The target is a putative 4-carboxymuconolactone decarboxylase, or one domain of it.

Target sequence: MADNRSNQIEQTPGLKPVTITNEESMADTKSETQALFDEGLKLRREVLGAEYVDGSLARANDFMMAFQHITTEWCWGYAWGRPGLEKKTRSMLNLAMLTALNRPAEIKLHVKGALNNGVTVEEIKEILLQATVYCGIPAGLDAFKVANQVLEEEGAFKEPQA

Starting nanobody, numbered sequentially along the chain: QVQLVESGGGLVQPGGRLRLSCAASGFTDDFLAVQWYRQSPGTERELVAAILIKVPYTDYGDSVKGRFTISRDNAKTTVYLEMNSLKPEDTATYYCSAMTPTRSYWGRGTQVTVSS

Folding the sequences together gives this model.
């Protein structure tokens, strides 16, 4: 996980360095941590769908809640919340990486997320072709099968592809 | 130190109703979810209902959907489970659990017995 506390420190220019000690300093840190989780939850719900995300959190036991927290705060709040890449681009990167890791279940989620972020069917095809060449035919086949299923379920083939 | 105390259990006839309460004390700002579980002797613990703290979302186990309602008070310190149309199959010890980023807290449980 990348250490992005410097971005949060940037939001408070002129703050004293490490010598700030007291309840006020601790409260600021806690507030920033809660804000990152809250932004992550918002983004995760927007990309993957509120019903899926909320259901995942609601059914989590203690073991799974550790994962729900780190994915919501660090993956979605920290990484997806950065302005350096648009959400569309991040979805495209994720599809390629998940194909390389041969993760069909996560590809299924992120194809839907990519559509939500404006990635087109043609772009998904190009991403998966690129990943197939660099990561191997079997992983690419699994990714294409899952993507095709999701695209059909989402009605994405109904529109002209020009 | 966070503590959860369940109350409201008891003996009730089939078709009756009960309201369970889960009162939280201590620092509760970190809570992400509160869940009700139940367990009968010889069975695994079953998730009954869940409520999220940061978004308006509730969920229920299939066996209680439509009959049970989870809610919480405005102060966010007490979570309720309204149980309607109770059946003998609902007889169990009911446990409240609250989840934070770093750990979960559990109450000691309250007994619900549904019998004629």
């Amino acid at each position: 996980m990348a250490d992005n506390r410097s971005n949060q420190i940037e939001q408070t220019p002129g703050l004293k360095p490490v010598t700030i000690t007291n309840e006020e300093s601790m409260a600021d840190t806690k507030s920033e941590t809660q804000a990152l989780f809250d932004e992550g939850l918002k983004l995760r719900r927007e990309v993957l769908g509120a019903e899926y995300v909320d259901g995942s959190l609601a059914r989590a036991n203690d073991f799974m809640m550790a994962f729900q927290h780190i994915t919501t705060e660090w993956c979605w709040g920290y990484a997806w919340g950065r302005p350096g890449l648009e959400k569309k681009t991040r979805s495209m990167l994720n599809l390629a990486m998940l194909t390389a890791l041969n993760r069909p279940a996560e590809i299924k989620l992120h194809v839907k997320g990519a559509l939500n972020n404006g990635v087109t069917v043609e772009e998904i095809k190009e991403i998966l072709l690129q990943a197939t060449v660099y990561c191997g035919i079997p992983a690419g086949l699994d990714a294409f099968k899952v993507a095709n299923q999701v695209l059909e379920e989402e009605g994405a083939f109904k529109e002209p592809q020009a | 130190q966070v503590q959860l105390v369940e109350s409201g259990g008891g003996l009730v006839q089939p078709g009756g109703r009960l309201r369970l309460s889960c009162a939280a004390s201590g620092f509760t700002d970190d809570f992400l979810a509160v869940q009700w579980y139940r367990q009968s002797p010889g069975t695994e613990r079953e998730l009954v209902a869940a409520i999220l703290i940061k978004v308006p979302y509730t969920d229920y186990g299939d066996s209680v959907k439509g009959r049970f309602t989870i809610s919480r008070d405005n102060a966010k310190t007490t979570v309720y489970l309204e149980m309607n149309s109770l059946k003998p199959e609902d007889t169990a010890t009911y446990y409240c659990s609250a989840m934070t980023p770093t750990r979960s807290y559990w109450g000691r449980g309250t007994q619900v017995t549904v019998s004629s």

All structures and outcomes here are computed from a structural model and, however plausible, have not been checked by experiment.

## Step 1: position 99

The first mutation puts lysine in place of Met99, a CDR3 residue that rests against the target's Asn61 and Met65. The variant comes out far behind the starting design, which remains the reference, the best design so far. The model cannot place it with confidence, so the cause is unclear, although a charge may be costly where methionine meets methionine.

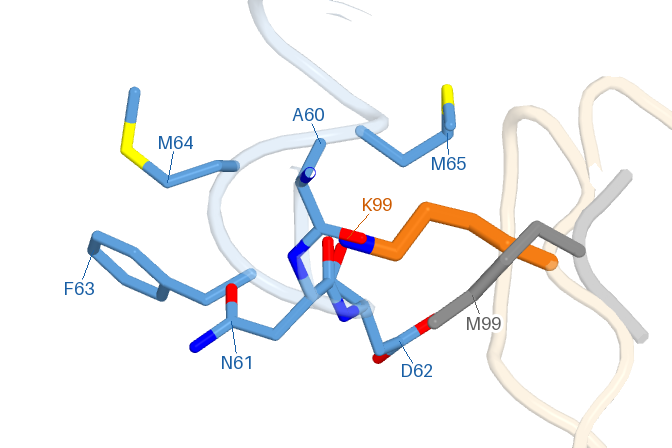
Lysine in place of Met99, overlaid on the reference near target Asn61, Asp62 and Met65, with the old side chain gray, the new one orange and the target blue. Throughout, dashed lines are the polar contacts of just the one model drawn; some don't hold up in repeat predictions, and the text doesn't count them.

## Step 2: positions 30 and 52

Leucine in place of Asp30 is paired with tyrosine in place of Leu52. Asp30, in CDR1, only grazes the target's Gln34, while Leu52, in CDR2, lies against the target's helix at Asp54, Leu57 and Ala58. The predicted effect is strongly negative. No reliable complex emerges; the ring may crowd the helix, but the two mutations cannot be separated.

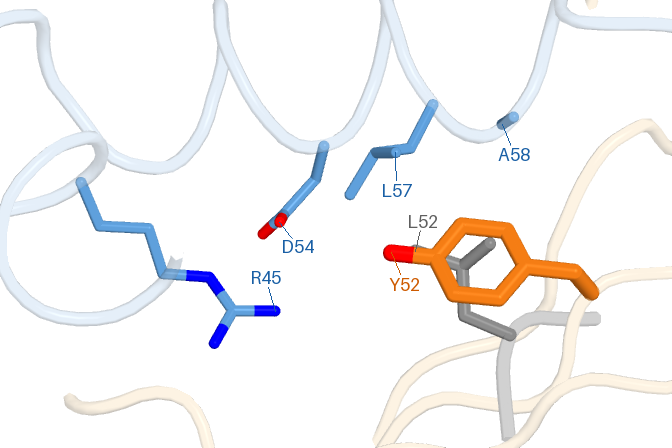
Tyrosine in place of Leu52, beside target Asp54, Leu57 and Ala58.

## Step 3: position 52

Isoleucine in place of Leu52 rearranges the same atoms against the target's Asp54, Leu57 and Ala58. This is expected to hurt badly. Ile52 keeps the latter two contacts but loses Asp54. In CDR3, Met99 leaves the target's Asn61, while Pro101 gains Phe37 and trades its packing against His69 for a backbone hydrogen bond. These shifts hardly explain so large a loss, though they suggest sensitivity to shape.

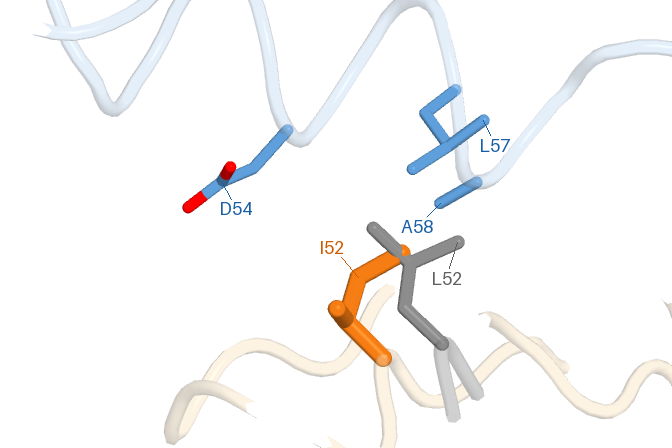
Isoleucine in place of Leu52, beside target Asp54, Leu57 and Ala58.

## Step 4: position 57

Asparagine in place of Tyr57 removes a CDR2 ring that covers the target's Asp54, Gly55 and Ala58. By the score, the variant is far inferior, and its position on the target is uncertain. Glycine and alanine leave a flat patch on a helix, which a short polar side chain probably covers poorly.

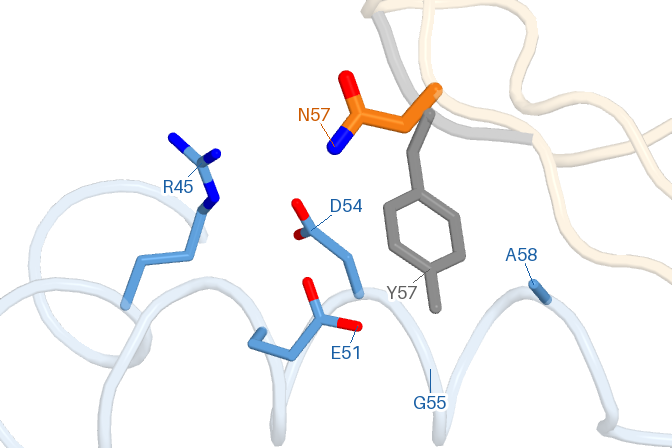
Asparagine in place of Tyr57, overlaid on the reference near target Asp54, Gly55 and Ala58.

## Step 5: position 100

Isoleucine in place of Thr100 alters a CDR3 residue that only brushes the target's Met65. The prediction is essentially unchanged, and the reference stays. Isoleucine makes the same faint contact, so its added hydrophobic surface apparently goes unused.

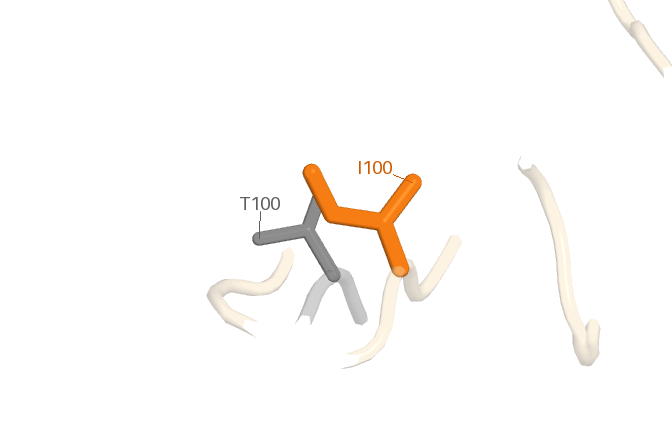
Isoleucine in place of Thr100, with no target residue near enough to draw.

## Step 6: position 104

This step tests asparagine in place of Ser104, a CDR3 residue that sits against the target's Asp62 and hydrogen-bonds to it through both side chain and backbone. The mutation is predicted to weaken binding. Asn104 keeps a hydrogen bond but loses the backbone bond and the close packing, and Met99 slips off the target's Asn61. The smaller serine probably lets the loop approach more closely.

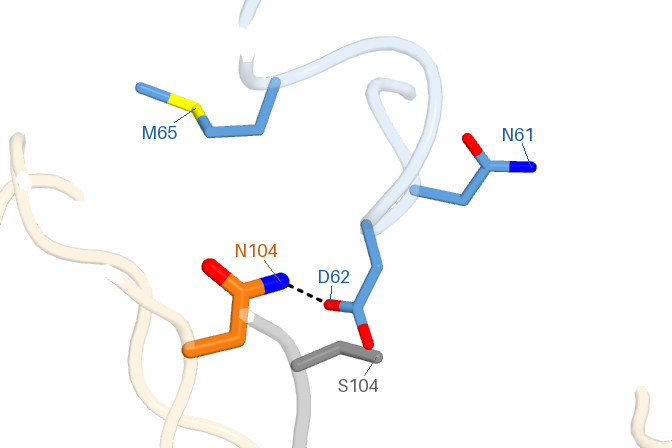
Asparagine in place of Ser104, beside target Asn61, Asp62 and Met65.

## Step 7: position 57

Tryptophan in place of Tyr57 enlarges the ring over the target's Asp54, Gly55 and Ala58. The variant falls far behind in the prediction and finds no dependable placement. With asparagine also faring poorly, the patch seems to suit a ring of about tyrosine's size.

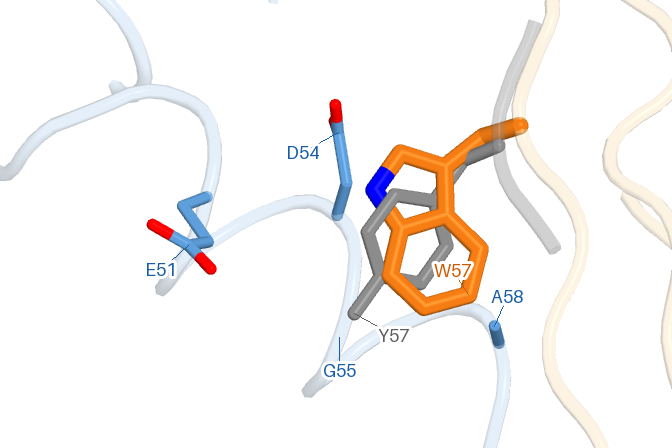
Tryptophan in place of Tyr57, beside target Asp54, Gly55 and Ala58.

## Step 8: position 54

Aspartate in place of Lys54 reverses a charge in CDR2, where the lysine touches the target's Phe37 and forms a salt bridge with Asp38. The predicted effect is positive, and this variant becomes the reference. The binder's new Asp54 gives up both contacts and pairs with the target's Arg45. Pro101 gains packing against Phe37 and a backbone hydrogen bond to His69, while Met99 loses Asn61. The target offers both charges here, and its arginine may be the better-placed partner.

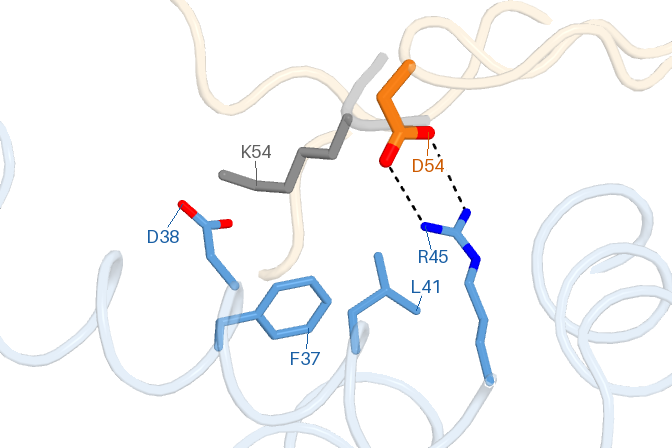
Aspartate in place of Lys54, among target Phe37, Asp38, Leu41 and Arg45.

## Step 9: position 35

Asparagine in place of Gln35 shortens a CDR1 side chain that hydrogen-bonds to the target's backbone at Ala58 and Ala60. The variant is much inferior to the new reference by the score, with no trustworthy complex. The amide is preserved, but being one carbon shorter it probably cannot reach those backbone groups.

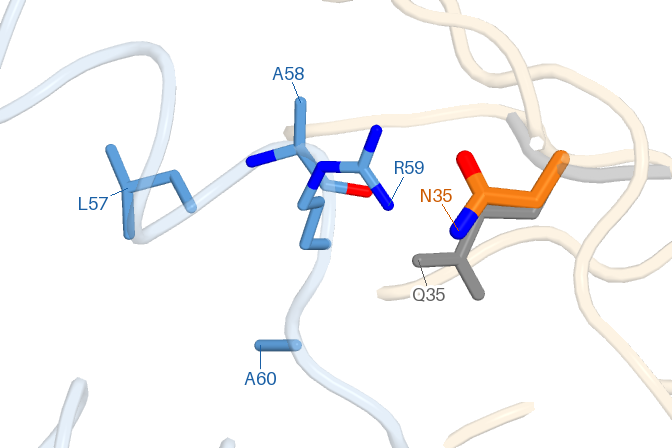
Asparagine in place of Gln35, overlaid on the reference near target Ala58 and Ala60.

## Step 10: position 52

Phenylalanine in place of Leu52 brings a ring to the contact with the target's Asp54, Leu57 and Ala58. Binding is predicted to weaken sharply, and the model settles on no clear arrangement. Made alone, this mutation supports the suspicion from step 2 that the site lacks room for an aromatic side chain.

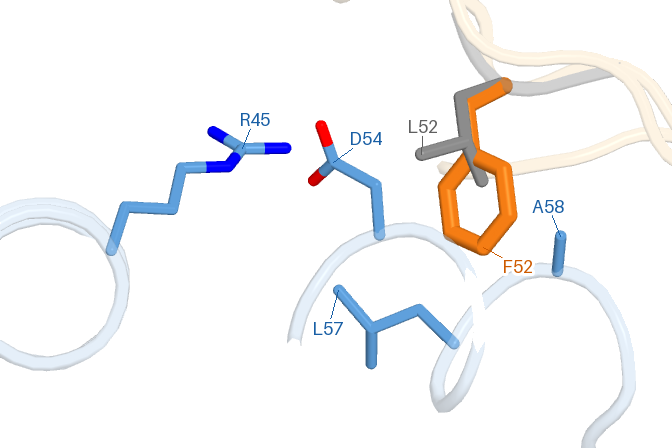
Phenylalanine in place of Leu52, overlaid on the reference near target Asp54, Leu57 and Ala58.

## Step 11: position 99

Lysine in place of Met99 returns, now in the reference carrying Asp54, where the methionine's only firm contact is the target's Met65. It comes out ahead in the prediction and is carried forward. Lys99 lies along the target's Asn61, Asp62 and Met65 and forms a salt bridge with Asp62, which the framework's Trp106 now also touches and hydrogen-bonds to. The binder loses the Asp54 bridge to Arg45, the Leu32 contact with Met65 and the Pro101 hydrogen bond to His69.

Lysine plausibly suits this site because its carbon chain packs as methionine does while its tip meets an acid. Only position 54 distinguishes this variant from that of step 1, so the benefit depends on the background, for reasons the contacts do not reveal.

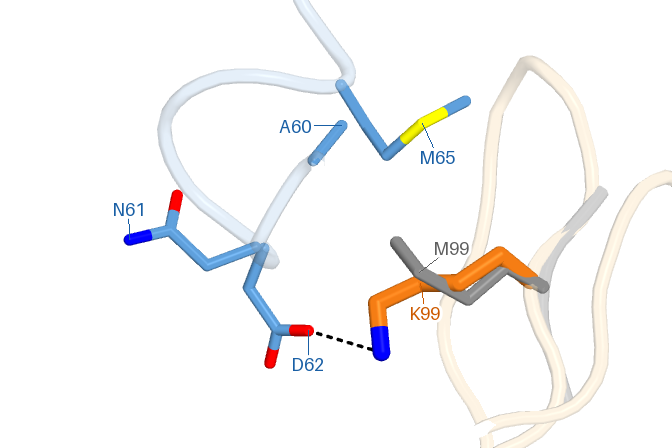
Lysine in place of Met99, beside target Asn61, Asp62 and Met65.

## Step 12: position 28

Arginine in place of Thr28 changes a CDR1 residue with no lasting target contact. The mutation is expected to hurt severely, and the complex becomes uncertain. No lost contact at this position explains the result; a disturbed loop or the added charge might.

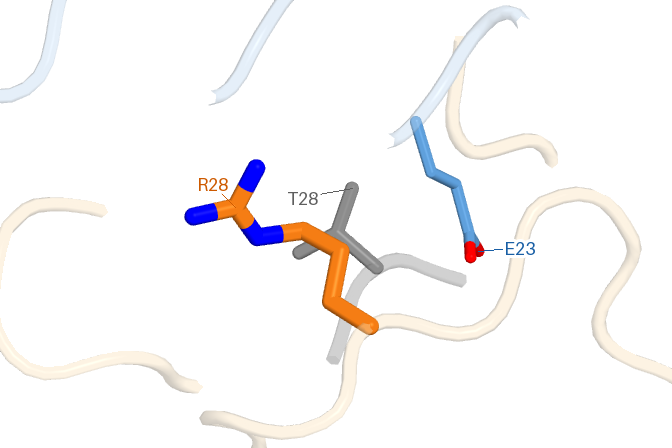
Arginine in place of Thr28, with target Glu23.

## Step 13: positions 35 and 101

Methionine in place of Gln35 accompanies leucine in place of Pro101. The glutamine bonds to the target's backbone at Ala58 and Ala60, and the proline nestles against its Phe37 and His69. Together they have a large negative predicted effect and leave no credible placement. Methionine cannot reproduce the amide's hydrogen bonds, and leucine may loosen CDR3; either could be responsible.

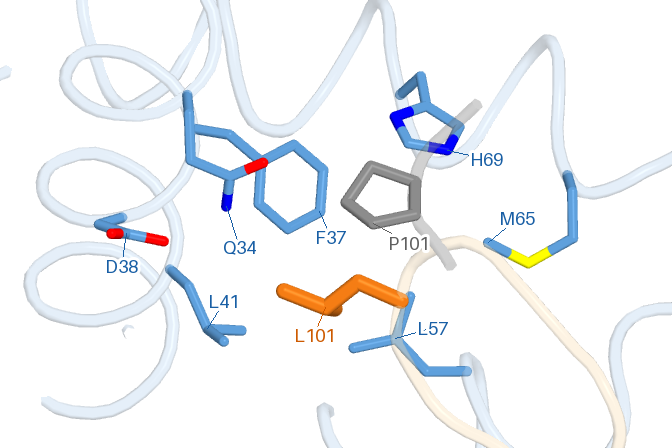
Leucine in place of Pro101, near target Phe37, Met65 and His69.

## Step 14: positions 33 and 52

The mutations are valine in place of Ala33, which has no steady contact from CDR1, and valine in place of Leu52, which meets the target's Asp54, Leu57 and Ala58. The pair is predicted to strengthen binding and enters the reference. Val52 keeps all three contacts, and Val33 lightly touches Leu57 and Ala58. The binder's Leu32 now reaches Leu57, and its Asp54 regains the bridge to Arg45. Trimming one side chain while enlarging the other may seat the helix better, but neither can be credited alone.

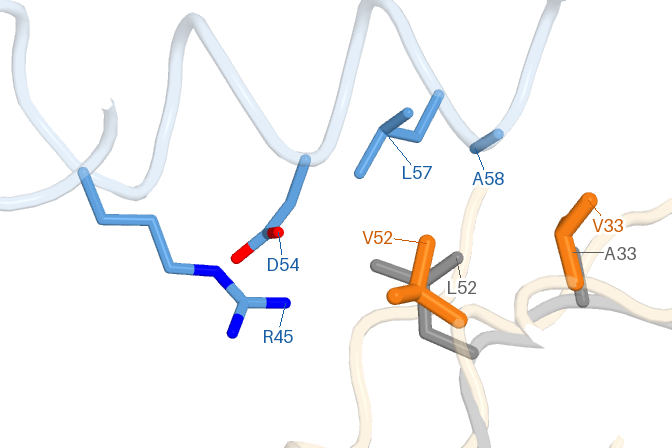
Valines in place of Ala33 and Leu52, near target Arg45, Asp54, Leu57 and Ala58.

## Step 15: positions 57 and 99

Phenylalanine in place of Tyr57 is combined with tyrosine in place of Lys99. Tyr57 covers the target's Asp54, Gly55 and Ala58, while Lys99 spans Asn61, Asp62 and Met65 and pairs with the Asp62 charge. The variant comes out behind in the prediction. Both new rings keep the old packing partners, and Val33 presses closer to Leu57. However, a hydrogen bond to the Asp62 backbone replaces the salt bridge, and Trp106 loses its hold on Asp62. That loss is the likelier cause, though the missing hydroxyl at 57 may contribute.

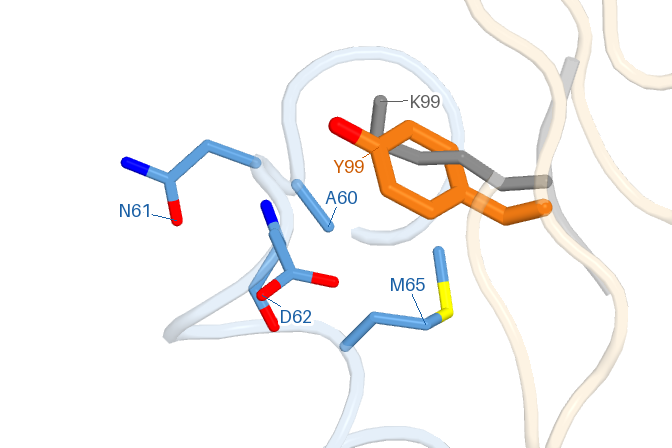
Tyrosine in place of Lys99, beside target Asn61, Asp62 and Met65.

## Step 16: position 100

Leucine in place of Thr100 revisits the glancing contact with the target's Met65. The predicted effect is neutral, and threonine is retained. Like isoleucine, leucine only skims Met65, suggesting that this side chain contributes little.

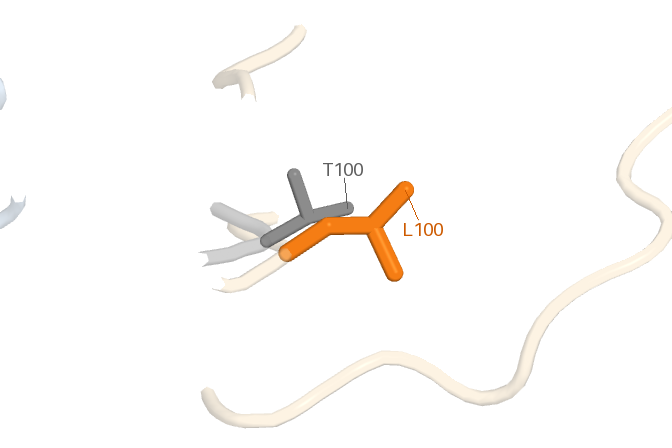
Leucine in place of Thr100, with no target residue close enough to show.

## What the predictions favor

The best design is that of step 14, with Val33, Val52, Asp54 and Lys99. It is far superior to the start by the score, and its interface is modelled with confidence.

Its sequence is: QVQLVESGGGLVQPGGRLRLSCAASGFTDDFLVVQWYRQSPGTERELVAAIVIDVPYTDYGDSVKGRFTISRDNAKTTVYLEMNSLKPEDTATYYCSAKTPTRSYWGRGTQVTVSS

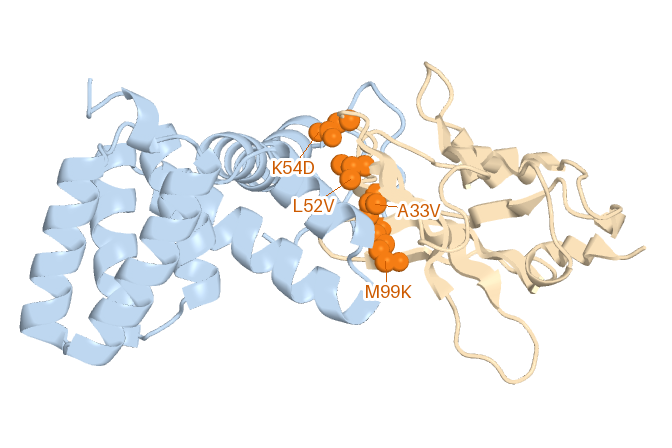
The final complex, with the target pale blue, the binder pale orange and the mutated side chains as orange spheres.

The predictions favor a close fit to the target's surface from Asp54 to Ala60. The binder supplies a compact aliphatic residue at 52, best as valine together with Val33, a tyrosine ring at 57, and a glutamine at 35 long enough to reach the backbone. Its Leu32 and Pro101 cover the target's Phe37 and, respectively, Leu57 and His69. Its Leu47 and Ala50, never varied, rest on Arg59 and Ala58.

Complementary charges surround this core. The binder's Asp54 pairs with Arg45 and its Asp59 with Arg59. Lys99, favored only once Asp54 is present, joins the small Ser104 and Trp106 around the target's Asp62.

The predictions disfavor aromatics or isoleucine at 52, asparagine or tryptophan at 57, asparagine at 35 or 104, and arginine at 28. Extra hydrophobic bulk at 100 brings no expected gain.